Scientist: The target is a DUF4351 domain-containing protein from Planctomycetia.

Target sequence: MLESPLIDELVMEKYGDLLTEKTRQAACETAQRAIRTVLETRFGEVPRDLVEEIESVELDDQLQTLTRTAAACPDLDAFRRAVARS

Starting binder: ESASEKVVKAALSAKTPEEAEEIAKEVAERLIDSGEVEPEDEEDRENIVDSRIHAGLTMWLYEKEEAARAAQ

The two are predicted to dock like this:
């Protein structure tokens, strides 16, 4: 099993591929939905106010960071704090 | 079990990141074909599938990293 900083790089590279393959608006919507998918899998239904906060994030670097945060955060409150700082 | 959970949990069975992407895509497409997920149009279909591939790969990579840390 290979777990290394290269794994983080692969996640970021995949997100970059998405941005080059789609219009900017489509890539934004795909990333926002990916974040929701991760959170739903880990924590169940995502509260409506948090969905709205995720949908307000449109900067590519913030979306990339939040995708990894959604996978790594210990709970939804930690994710809420991360999205509020973005 | 939600559609999101079905896709991601299936992807976690993969041995490689490429396999995780392939599994996530296959499951996402089958959920659309079965009618459990109903895209509004072809653009929405692509968004749903791509978002689930991205989510599945992300979770796969994170779980492998966590397993490696736990083993140290």
């Amino acid at each position: 099993m290979l777990e290394s900083p290269l794994i983080d790089e692969l996640v970021m590279e995949k997100y970059g591929d998405l941005l080059t393959e789609k219009t900017r608006q489509a890539a934004c919507e795909t990333a926002q939905r990916a974040i929701r998918t991760v959170l739903e899998t880990r924590f169940g239904e995502v509260p409506r106010d948090l969905v709205e906060e995720i949908e307000s994030v449109e900067l590519d670097d913030q979306l990339q960071t939040l995708t990894r945060t959604a996978a790594a955060c210990p709970d939804l409150d930690a994710f809420r704090r991360a999205v509020a700082r973005s | 079990e939600s559609a999101s959970e079905k896709v991601v949990k299936a992807a976690l069975s993969a041995k490689t990141p490429e396999e995780a992407e392939e599994i996530a895509k296959e499951v996402a497409e089958r959920l659309i074909d079965s009618g459990e997920v109903e895209p509004e149009d072809e653009e929405d279909r692509e968004n749903i599938v791509d978002s689930r591939i991205h989510a599945g790969l992300t979770m796969w990579l994170y779980e492998k990293e966590e397993a490696a840390r736990a083993a140290q």

Every structure and every effect on binding here is a computed prediction, not a measurement.

What does T58I, in the binder's third helix, do?

Colleague: The modelled interface improves, and this design becomes the running best. Threonine rests against target T67, while isoleucine keeps that contact and also reaches target V11. Replacing a hydroxyl with hydrocarbon probably suits this partly nonpolar patch. Elsewhere, binder Y62 gains contact with target R68, and binder S4 loses contact with target T37.

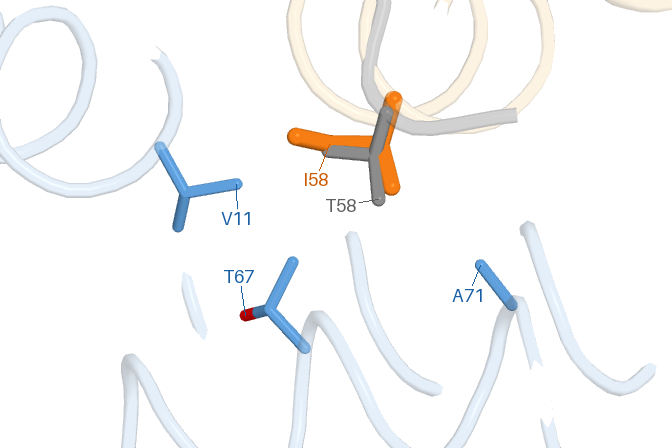
T58I with target V11, T67 and A71, showing the old side chain in gray, the new one in orange and target residues in blue. Each close-up shows one of several predicted models, with close polar atoms joined by dashes; the text follows the consensus of the predictions, so the two can differ.

Scientist: With I58 carried forward, what about H54K in the same helix?

Colleague: It is predicted to destabilize the complex severely. Histidine lies against target K14 and A34, but with lysine the binder has no reliable placement. Losing the ring and putting a positive charge beside target K14 may both contribute.

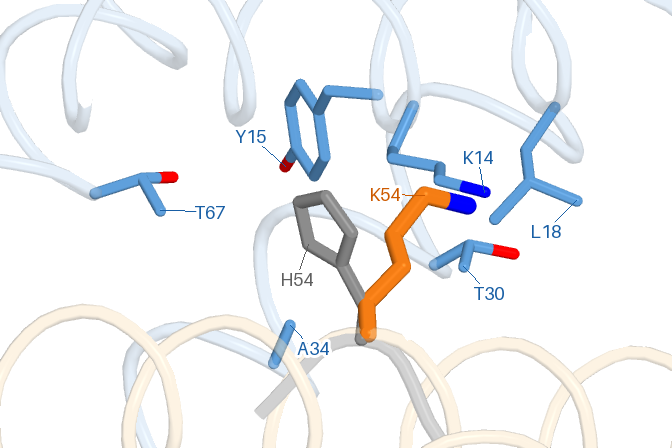
H54K among target K14, Y15, L18, T30, A34 and T67.

Scientist: And I58F, an aromatic ring at position 58?

Colleague: The modelled interface deteriorates sharply, so I58 stays. Phenylalanine still meets target V11 and T67 and adds K14, but binder H54 loses its contact with target A34. The ring may be too bulky, disturbing its neighbor even as it reaches more of the target.

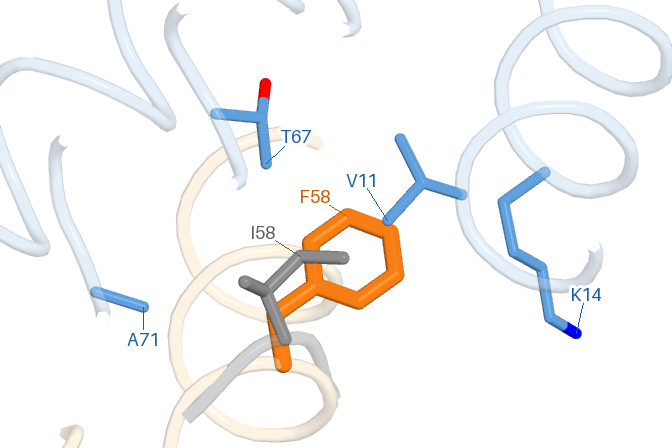
I58F with target V11, K14, T67 and A71.

Scientist: How does V8E, in the binder's first helix, fare?

Colleague: It is expected to reduce affinity greatly. Valine sits against target T41, whereas the glutamate design has no dependable bound arrangement. Burying a charge at this small contact is probably costly.

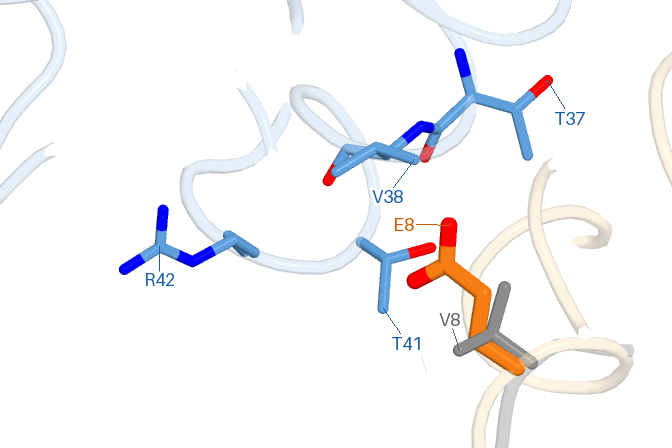
V8E laid onto the earlier design's pose, with target T37, V38, T41 and R42.

Scientist: What happens with E21I in the binder's second helix?

Colleague: That mutation is predicted to be very harmful. The glutamate forms a salt bridge with target K14, which isoleucine cannot do, and the binder's position becomes uncertain. An acidic side chain seems to suit this spot near the lysine.

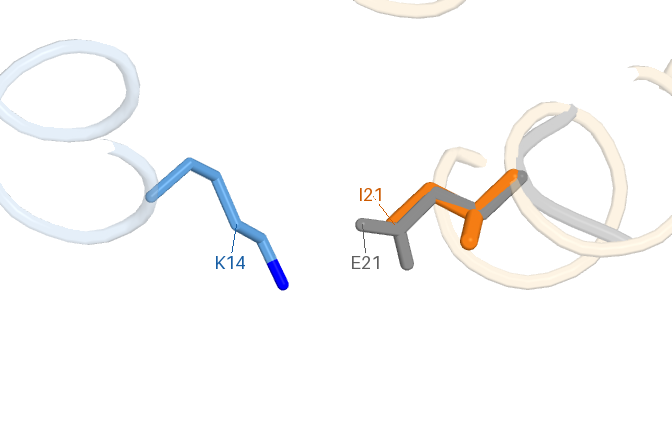
E21I overlaid on the earlier design's pose, beside target K14.

Scientist: And D44I, in the third helix?

Colleague: It is expected to hurt badly. Aspartate pairs with the positive charge of target R33, and with isoleucine no clear binding mode emerges. The lost salt bridge is a plausible cause.

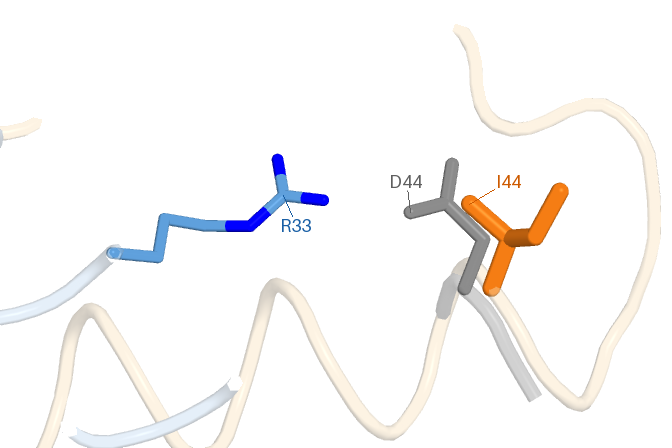
D44I placed on the earlier design's pose, beside target R33.

Scientist: What does I48V do, one turn along?

Colleague: The modelled interface deteriorates. Isoleucine leans on target R33, while valine, one carbon shorter, only grazes it, suggesting that reach matters here. Binder S4 regains target T37, but binder Y62 loses target R68.

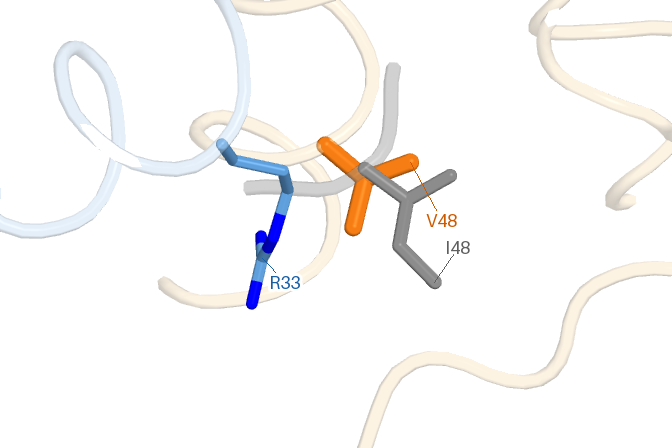
I48V beside target R33.

Scientist: D50E keeps the charge at another third-helix position. How does it compare with the running best?

Colleague: A large drop in affinity is expected. Aspartate both nestles against target K22 and forms a salt bridge with it. Glutamate does neither and merely brushes target T30, so its extra length probably misplaces the charge. Binder S4 also loses its backbone hydrogen bond to target T41, binder E5 loses contact with that threonine, and binder Y62 parts from target R68.

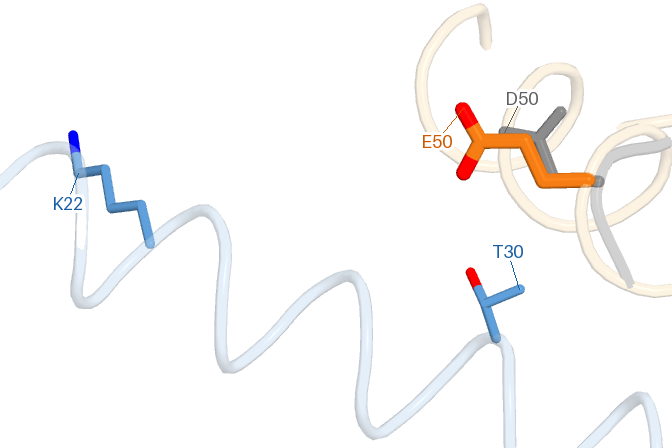
D50E with target K22 and T30.

Scientist: What about R52Y, also in the third helix?

Colleague: It is predicted to stabilize the complex, making T58I+R52Y the running best. Arginine hardly reaches target T37, whereas tyrosine settles against it, perhaps because the ring offers the threonine's methyl group a broad surface. Binder S4 regains target T37 too, and binder N47 trades a hydrogen bond to target T30 for one to K22. The gain comes despite binder E5 losing target T41 and binder D50 approaching the like charge of target E21.

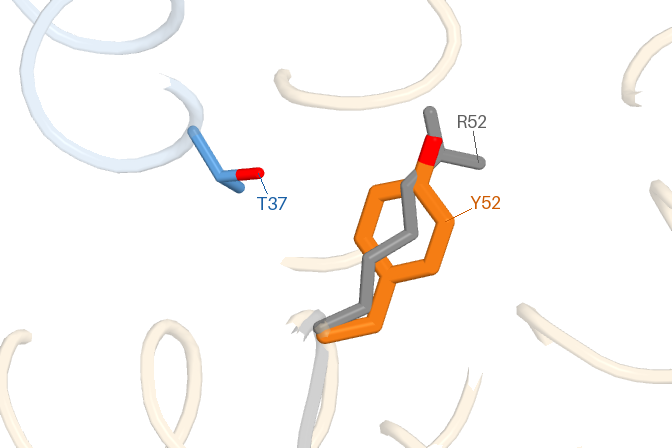
R52Y beside target T37.

Scientist: Building on T58I+R52Y, what does E43Y do near the start of that helix?

Colleague: It is predicted to be harmless, with no clear benefit, so it is not kept. Glutamate only skims target A26, while tyrosine lies against it and hydrogen-bonds to target E29. Binder D50 is no longer close to target E21, but binder L61 loses target I7. The gains and the loss may cancel.

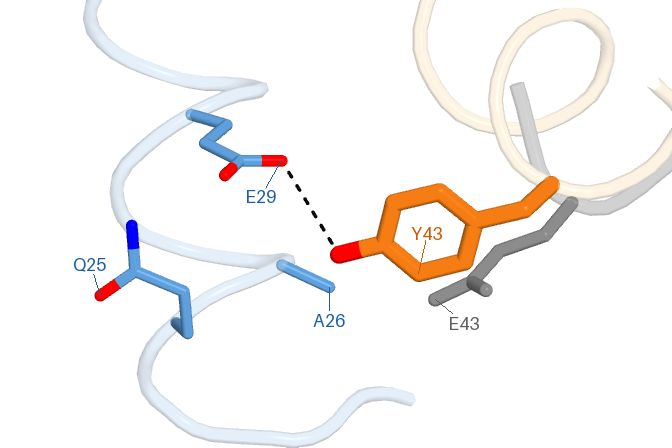
E43Y with target Q25, A26 and E29.

Scientist: And N47I, a turn further on?

Colleague: The modelled interface holds about level, and N47 stays. Asparagine's hydrogen bond to target K22 gives way to isoleucine contacts with target A26 and E29, while binder D44 ends up near the negative charge of target E29. The position seems to accept either polar or nonpolar contacts.

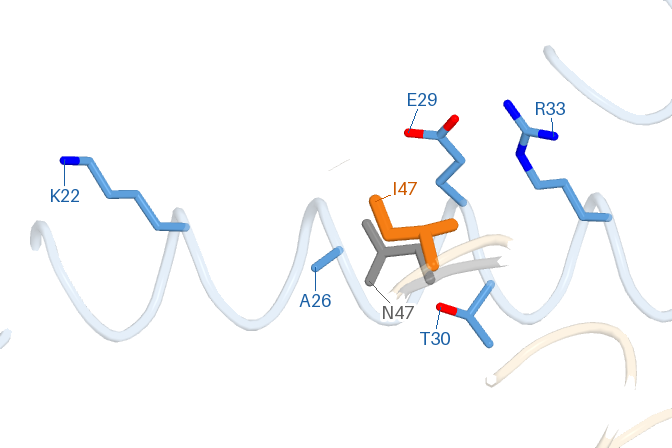
N47I among target K22, A26, E29, T30 and R33.

Scientist: What does the first-helix mutation V8E do now that Y52 is present?

Colleague: Again it is predicted to be very harmful. Valine still rests on target T41 in the running best, and glutamate leaves the binder without a trustworthy placement. The apparent dislike of an acidic group here holds in both backgrounds.

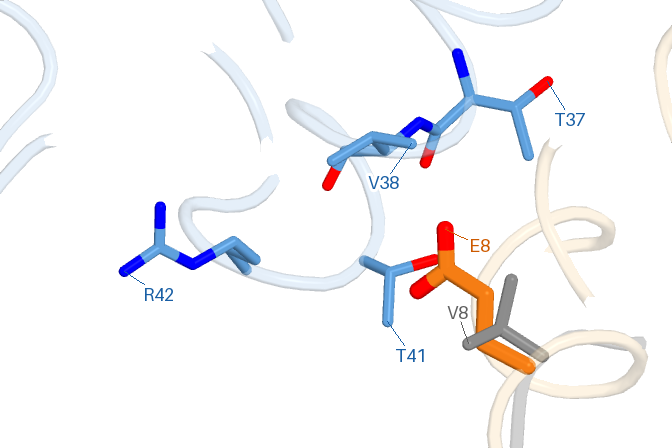
V8E superimposed on the earlier design's pose, with target T37, V38, T41 and R42.

Scientist: How about L61K, further along the third helix?

Colleague: Little change in affinity is expected, and the running best stands. Leucine touches target I7 and L10, while lysine finds no lasting partner. Binder E5 regains target T41, and binder N47 leaves target K22 to hydrogen-bond with the backbone of target A26 and touch E29. Binder D50 also escapes the nearby charge of target E21. These shifts may offset the lost hydrophobic contact. Binder E21 loses its salt bridge to target K14 as well, so that bridge alone may not explain the E21I result.

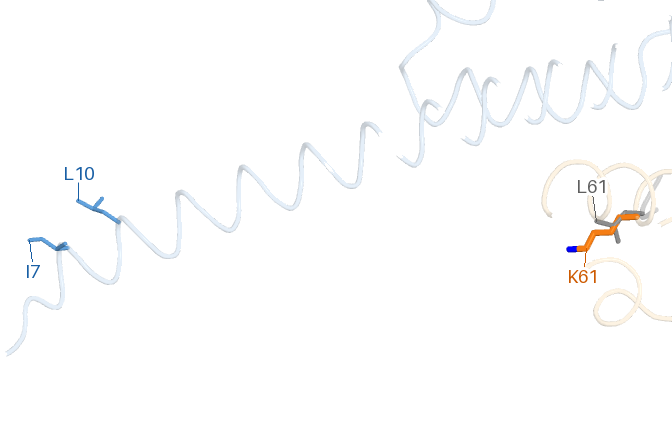
L61K with target I7 and L10.

Scientist: What comes of M59Y in the same helix?

Colleague: The modelled interface deteriorates drastically. Methionine fits among target V38, R42 and A71, but the tyrosine design cannot be positioned with confidence. A flexible, nonpolar chain probably follows this surface in a way that a wide, rigid ring cannot.

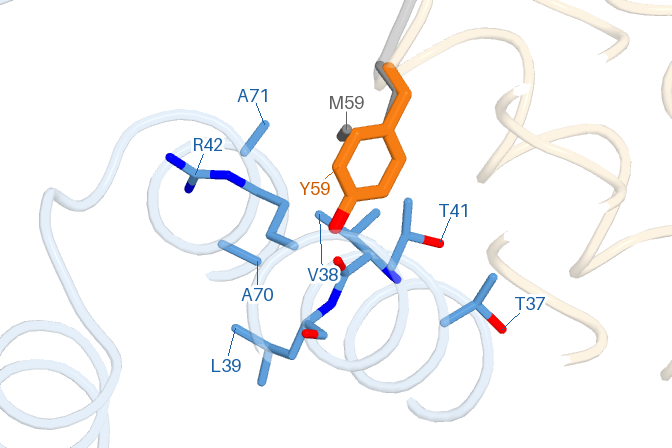
M59Y laid onto the earlier design's pose, with target residues including V38, T41, R42 and A71.

Scientist: And S51G, back near position 50?

Colleague: It is expected to hurt. Serine sits snugly against target T30, R33 and A34, all of which glycine scarcely reaches. Removing the side chain probably leaves a gap, and glycine may also loosen the helix. Elsewhere, binder N47 gains target A26, binder D50 is no longer near target E21, and binder Y62 loses target R68.

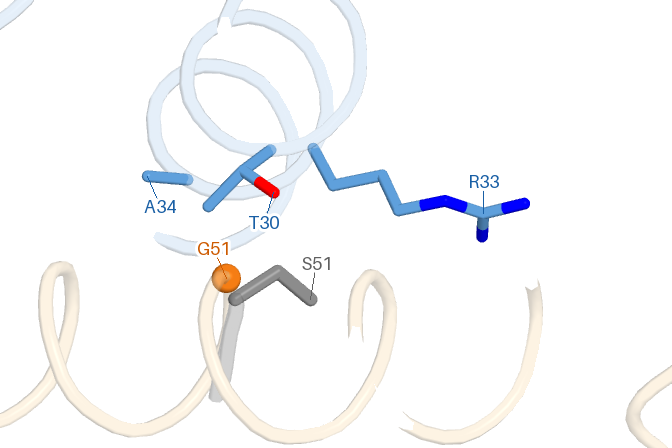
S51G with target T30, R33 and A34.

Scientist: What does S51E do at that position?

Colleague: It is predicted to destabilize the complex strongly, and no convincing bound arrangement remains. Glutamate could in principle pair with target R33, but the space serine occupies is probably too tight for a long, charged chain. Together with glycine, this suggests a need for a side chain, but a small one.

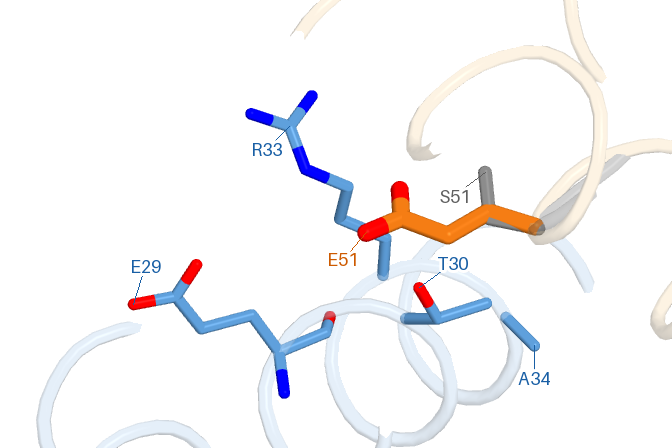
S51E overlaid on the earlier design's pose, with target E29, T30, R33 and A34.

Scientist: How does V8W fare in the first helix?

Colleague: It is expected to reduce affinity greatly. Where valine makes a compact contact with target T41, tryptophan leaves the binder's placement unresolved. Since both glutamate and tryptophan fare badly, the site seems to need something small as well as nonpolar.

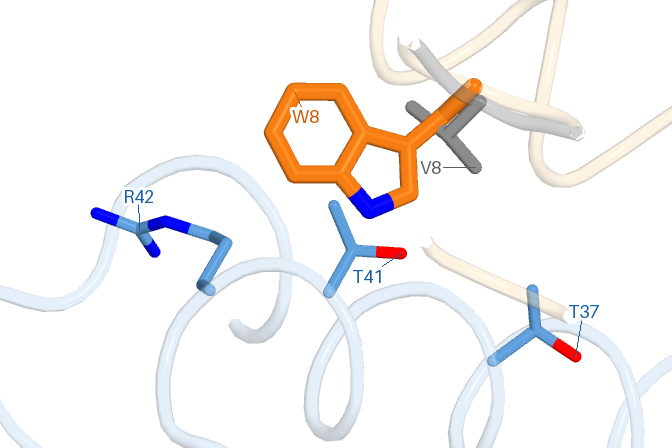
V8W placed on the earlier design's pose, with target T37, T41 and R42.

Scientist: Which design is best overall?

Colleague: T58I+R52Y, whose modelled interface is confidently placed and greatly improved over the starting one.

Final binder: ESASEKVVKAALSAKTPEEAEEIAKEVAERLIDSGEVEPEDEEDRENIVDSYIHAGLIMWLYEKEEAARAAQ

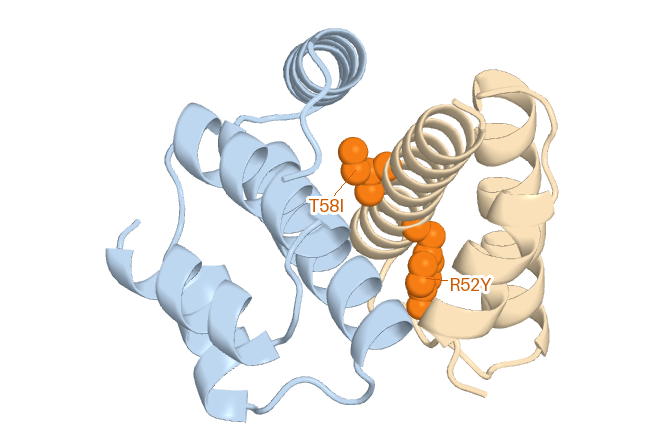
The whole final complex, with the target in pale blue, the binder in pale orange and the side chains changed by T58I+R52Y as orange spheres.

Scientist: What does this target want from a binder?

Colleague: The predictions favor an interface carried mainly by the binder's third helix, with side chains closely matched in size to their sites. That means isoleucine at 58 against target V11 and T67, tyrosine at 52 over target T37, and flexible methionine at 59 among target V38, R42 and A71. They also favor small S51 against target T30, R33 and A34, the H54 ring against target K14 and A34, and the full reach of I48 toward target R33. On the first helix, compact V8 suits target T41.

Around these contacts, the predictions favor acidic residues facing the target's positive charges: binder E21 with target K14, binder D44 with target R33, and binder D50, specifically the shorter aspartate, with target K22. Binder positions 43, 47 and 61 appear more forgiving, though each is sampled with only one mutation. The changes they count against are large rings at 8, 58 or 59, glutamate at 8, 50 or 51, lysine at 54, isoleucine in place of the acids at 21 or 44, and trimming the side chains at 48 or 51.